Client: The target is fructose-6-phosphate aldolase: MGNFIIIKKMDFMYIIKVKGKAKIPDYIQIRDENFVLVAYFRADRPMKNVEKFGLDGKEEALEALIKELPFGKLQKLEL

The starting nanobody is: EVQLQASGGGFVQPGGSLRLSCAASGYIDLFLFMGWFRQAPGKEREFVSAIDLEDDSSTYYADSVKGRFTISRDNSKNTVYLQMNSLRAEDTATYYCAPAEFYGDRWQVASERYWGQGTQVTVSS

Consultant: Every structure and outcome here is a prediction, and none comes from measurement.

Client: What does D29G+F33Y do?

Consultant: Binder Asp29 only grazes target Asn49, while Phe33 rests against target Ile24. The pair is predicted to impair binding. Tyr33 keeps the Ile24 contact and Gly29 has no steady partner. Binder Tyr27 gains a hydrogen bond to target Asn49, but binder Phe31 and Glu54 lose their packing against target Tyr40 and Arg42, respectively. Either swap could be unsettling the loops.

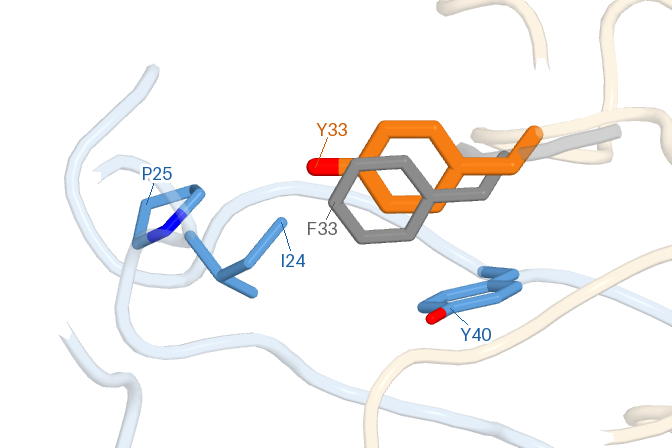
F33Y, with the old side chain gray, the new one orange, and target Ile24, Pro25 and Tyr40 blue. Each close-up shows one of several predicted models, with close polar atoms joined by dashes; only those that persist from model to model count as bonds in the text.

Client: And L30M?

Consultant: Leu30, in the binder's CDR1 loop, shares a backbone-to-backbone hydrogen bond with target Tyr40. Predicted binding is essentially unchanged, so the starting design remains the parent. Met30 keeps that bond, which needs no particular side chain, and adds contact with target Val38 to no evident benefit.

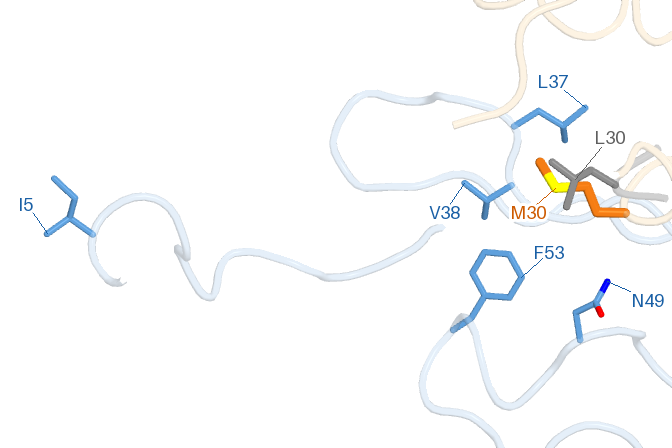
L30M, with target Leu37, Val38, Asn49 and Phe53.

Client: How does Y27H+D105G fare?

Consultant: Binder Tyr27 has no steady partner, whereas Asp105 in CDR3 forms a salt bridge with target Lys21. This trial is computed to be strongly unfavorable. His27 reaches target Lys52, but Gly105 makes no lasting contact. Losing the charge pair is a plausible cause, though the swaps are not separated.

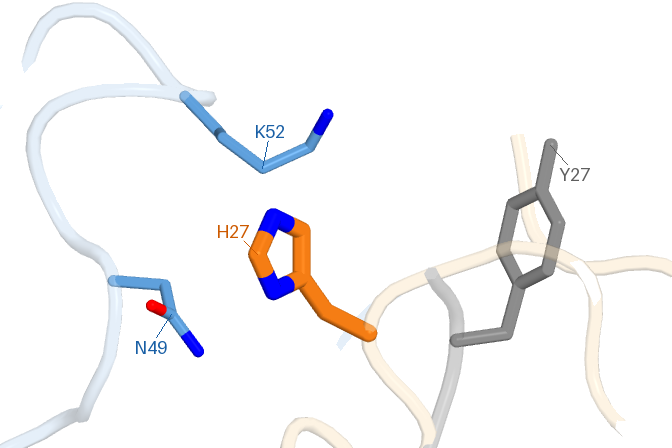
Y27H, with the old binder laid onto the new pose, near target Asn49 and Lys52.

Client: What about D29L+P99G?

Consultant: Binder Asp29 and Pro99 just brush target Asn49 and Leu37, respectively. Together the swaps are predicted to impair binding severely, and the nanobody cannot be placed reliably. Such light contacts do not explain that. Trading rigid proline for flexible glycine may loosen the base of CDR3, but Leu29 could also contribute.

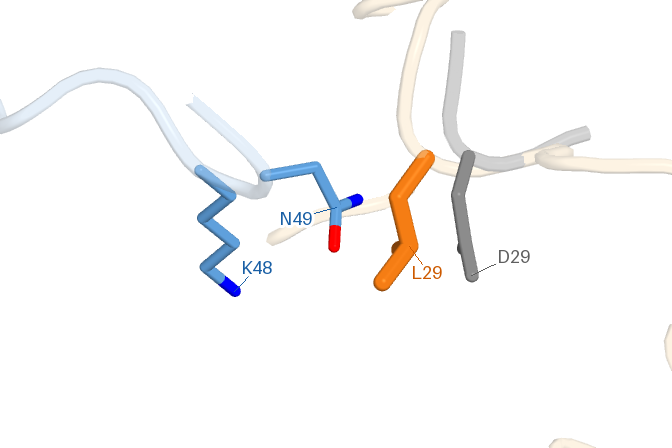
D29L, with target Lys48 and Asn49.

Client: What happens with L32F+E101Q?

Consultant: Binder Leu32 nestles among target Tyr27, Tyr40 and Arg42, and its backbone bonds to that of Tyr40. Binder Glu101 hydrogen-bonds to target Gln29. The computed effect is highly unfavorable, with no dependable bound arrangement. Phenylalanine may be too bulky for leucine's niche, although this trial alone cannot assign blame.

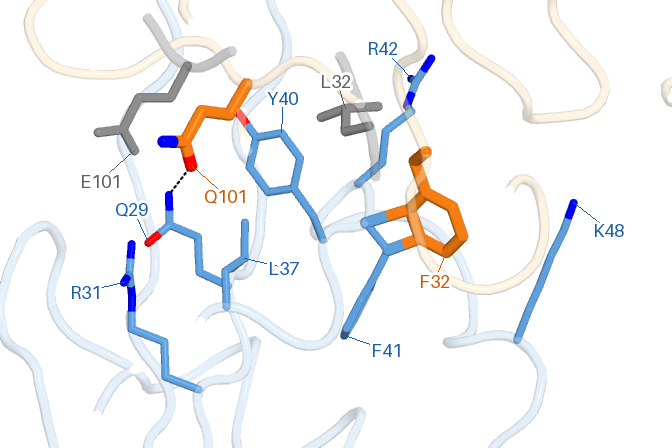
L32F+E101Q, with target Gln29, Arg31, Tyr40, Phe41 and Arg42.

Client: And S57D?

Consultant: Ser57, in the binder's CDR2, has no consistent contact with the target. The swap is predicted to impair binding. Asp57 finds no partner either, while packing against target Lys21 passes from binder Phe102 to Asp105. The contacts offer no clear explanation.

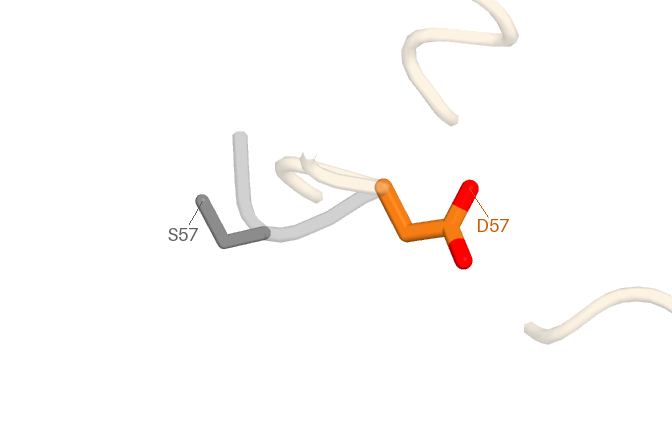
S57D, with no target residue close enough to be drawn.

Client: What does P99L do?

Consultant: Binder Pro99 lies at the very edge of contact with target Leu37. Leucine here is computed to be unfavorable. It has no steady partner, and contacts shift elsewhere. Binder Asp29, Phe31 and Phe33 pick up target Asn49, Val38 and Tyr40, respectively, while binder Phe31, Leu32 and Glu54 lose packing with target Tyr40, Tyr27 and Arg42. Proline probably helps hold the loops in shape, which would also fit the glycine trial.

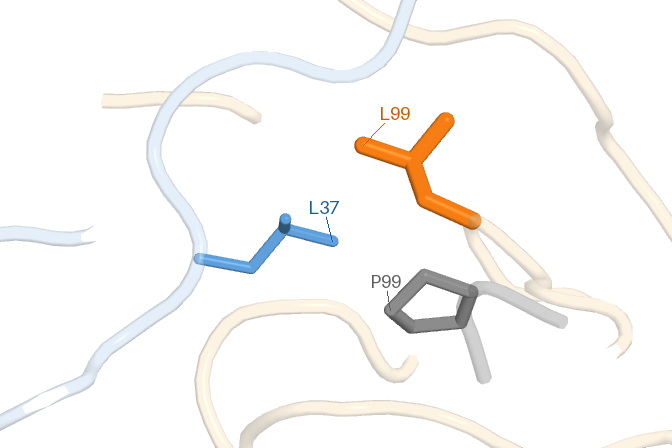
P99L, with target Leu37.

Client: How about A110V?

Consultant: The backbone of binder Ala110 hydrogen-bonds to target Arg31. Valine is predicted to impair binding sharply, and no trustworthy complex emerges. Its branched side chain may crowd a spot where the backbone must come close to the target.

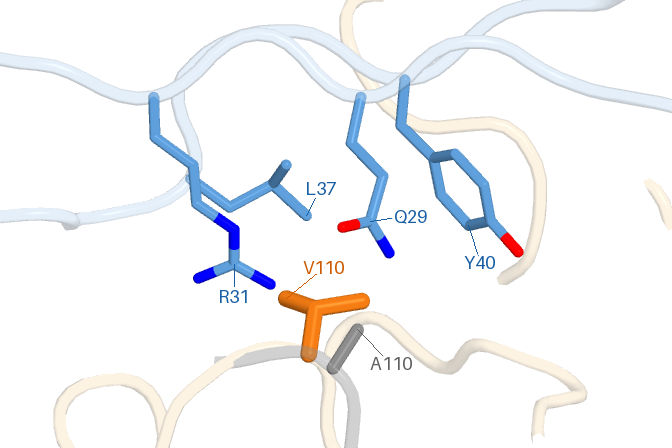
A110V, with target Gln29, Arg31, Leu37 and Tyr40.

Client: And F31L+D105F?

Consultant: Binder Phe31 lies against target Leu37 and Tyr40, and Asp105 pairs with target Lys21. The combination is computed to be very unfavorable, leaving the binding mode uncertain. It removes both an aromatic contact and a salt bridge. Both trials replacing Asp105 fare badly, which suggests the charge matters, but neither isolates it.

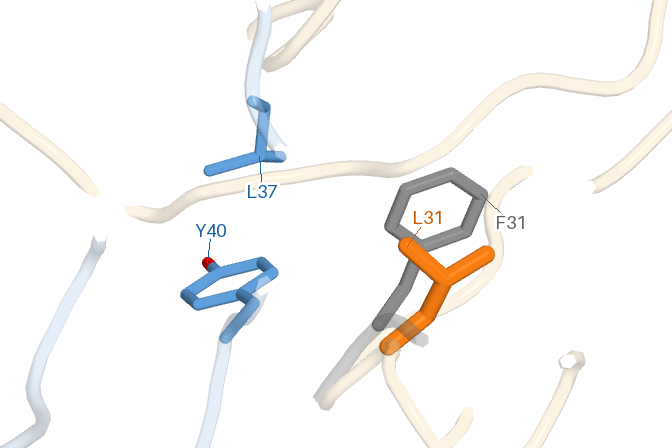
F31L, with target Leu37 and Tyr40.

Client: What comes of Y114R?

Consultant: Binder Tyr114 hydrogen-bonds to the backbone of target Leu37. Arginine is predicted to impair binding greatly. It makes no stable contact. Although arginine can donate hydrogen bonds, its flexible, charged side chain probably suits the nonpolar surroundings of target Val36 and Leu37 less well than a ring does.

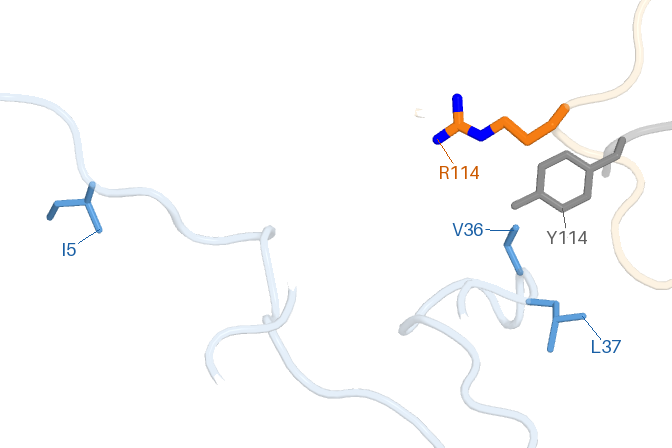
Y114R, with target Ile5, Val36 and Leu37.

Client: What about F33I+E54Y?

Consultant: Binder Phe33 touches target Ile24, while Glu54 lies along target Arg42 and forms a salt bridge with target Arg45. The computed result is strongly unfavorable. Ile33 only skims target Tyr40. Tyr54 meets target Phe41 and Arg42 and makes a backbone hydrogen bond to Arg45, but the salt bridge is gone, as is the bond from binder Ala110 to target Arg31. Extra packing may be a poor substitute for charge pairing, though Ile33 could share the blame.

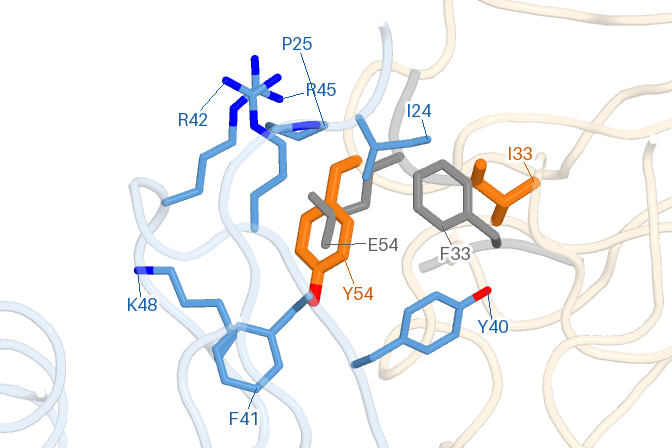
F33I+E54Y, with target Ile24, Tyr40, Phe41, Arg42 and Arg45.

Client: And Y103V?

Consultant: Binder Tyr103 leans on target Val18. The swap is predicted to impair binding heavily, and the nanobody has no reliable placement. Valine is hydrophobic, but it may be too short to reach the surface that the ring covers.

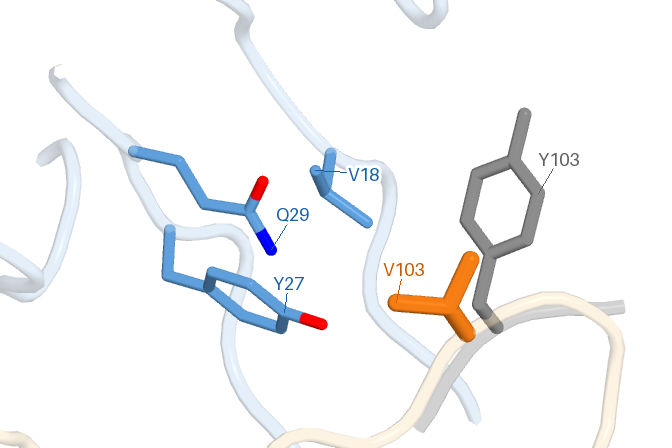
Y103V, with target Val18, Tyr27 and Gln29.

Client: How does E54W fare?

Consultant: Binder Glu54 is the acid beside target Arg42 and Arg45. Tryptophan there is computed to be highly unfavorable, with no convincing bound structure. Like tyrosine, it adds bulk and removes the negative charge, so this basic patch seems to prefer an acid to a large ring.

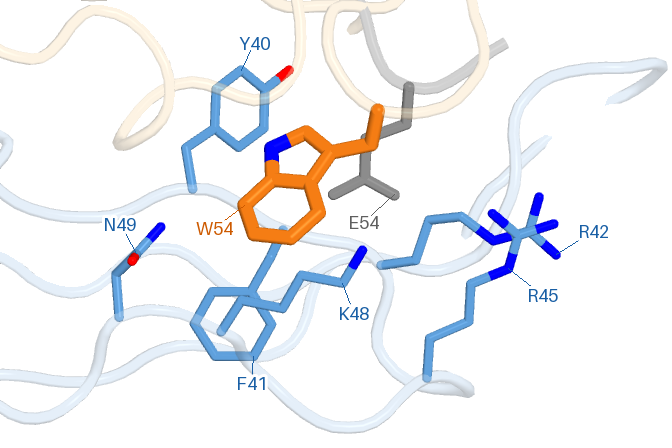
E54W, with target Tyr40, Phe41, Arg42, Arg45 and Lys48.

Client: What does F33M+S111D do?

Consultant: Binder Phe33 sits against target Ile24, and Ser111 against target Leu37. The pair is predicted to improve binding, and this design becomes the parent. Asp111 keeps the packing and adds a hydrogen bond to the Leu37 backbone, while Met33 only lightly touches target Ile24 and Tyr40. A carboxylate is a good acceptor for a backbone NH, so the new bond is a plausible source of the gain, but neither swap is tested alone.

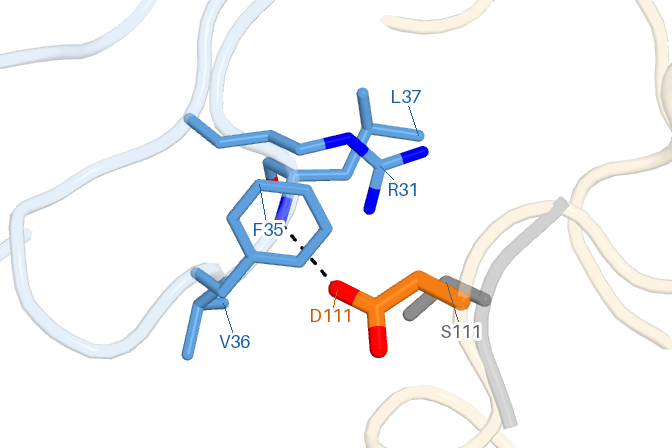
S111D, with target Arg31, Phe35, Val36 and Leu37.

Client: And E101Q on this parent?

Consultant: Binder Glu101 hydrogen-bonds to target Gln29. Glutamine is computed to be favorable and is carried forward with Met33 and Asp111. Gln101 retains the bond, and binder Met33 now settles against target Ile24. A neutral amide may pair with Gln29 at a lower cost in shedding water than a charged group does. This points to L32F as the likelier problem in L32F+E101Q, although the parent differs.

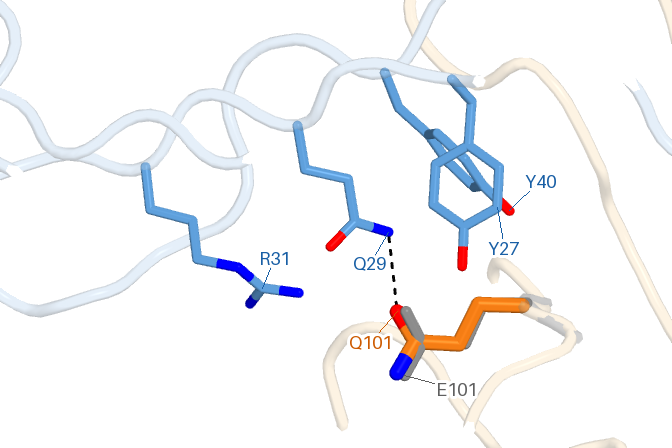
E101Q, with target Tyr27, Gln29, Arg31 and Tyr40.

Client: What about F102I+Y103H?

Consultant: Binder Phe102 spans target Lys21 and Ile24, and its backbone bonds to target Tyr27. Binder Tyr103 covers target Val18. These swaps are predicted to impair binding severely, so the parent stays. Ile102 retains only the Ile24 contact, and His103 has no steady partner. Large rings probably fill this surface better, in line with Y103V, though the share due to Ile102 is unknown.

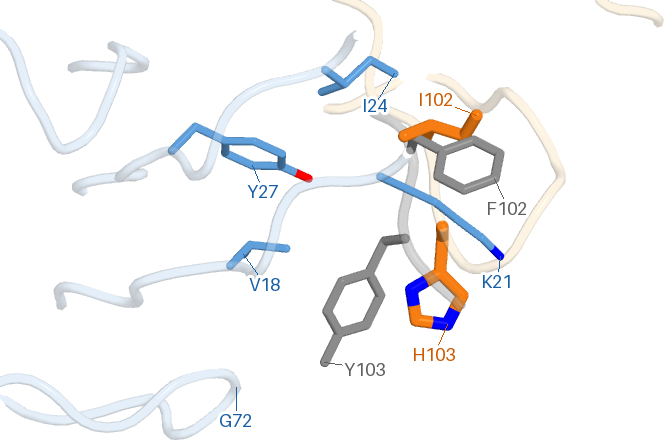
F102I+Y103H, with target Val18, Lys21, Ile24 and Tyr27.

Client: Which design is best overall?

Consultant: The one carrying F33M+E101Q+S111D, which is predicted to improve binding over the start, with moderate confidence in its modelled interface. Its sequence is: EVQLQASGGGFVQPGGSLRLSCAASGYIDLFLMMGWFRQAPGKEREFVSAIDLEDDSSTYYADSVKGRFTISRDNSKNTVYLQMNSLRAEDTATYYCAPAQFYGDRWQVADERYWGQGTQVTVSS

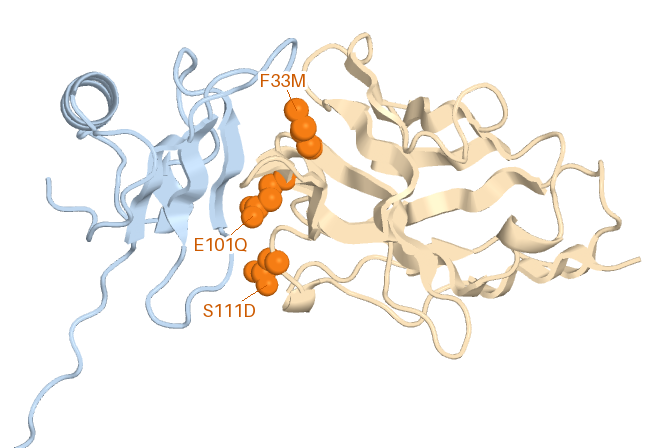
The whole final complex, with the target pale blue, the binder pale orange, and the side chains changed by F33M+E101Q+S111D as orange spheres.

Client: So what does this target want from a binder?

Consultant: The predictions favor a close fit to the target strand around Tyr40. In the binder's CDR1, that means backbone bonds from positions 30 and 32, with hydrophobic packing from Phe31 and Leu32. Position 30 accepts leucine or methionine, and the best design has methionine at 33. In CDR3, the rings of Phe102, Tyr103 and Trp107 cover the target patch of Val18, Lys21 and Ile24, helped by the binder's framework Tyr60.

They also favor well-matched polar partners: acids at binder 54 and 105 for target Arg45 and Lys21, and a neutral amide at 101 for target Gln29. Binder Asp111 and Tyr114 both bond to the backbone of target Leu37, with binder Arg113 engaging target Asn34 to Val36 alongside.

Keeping proline at binder 99 and a small residue at 110 is favored too, probably for loop shape and clearance. The predictions argue against large rings at 54 and probably 32, smaller side chains at 103, arginine at 114 and aspartate at 57. They give little reason to sacrifice an existing salt bridge or aromatic contact for new packing elsewhere.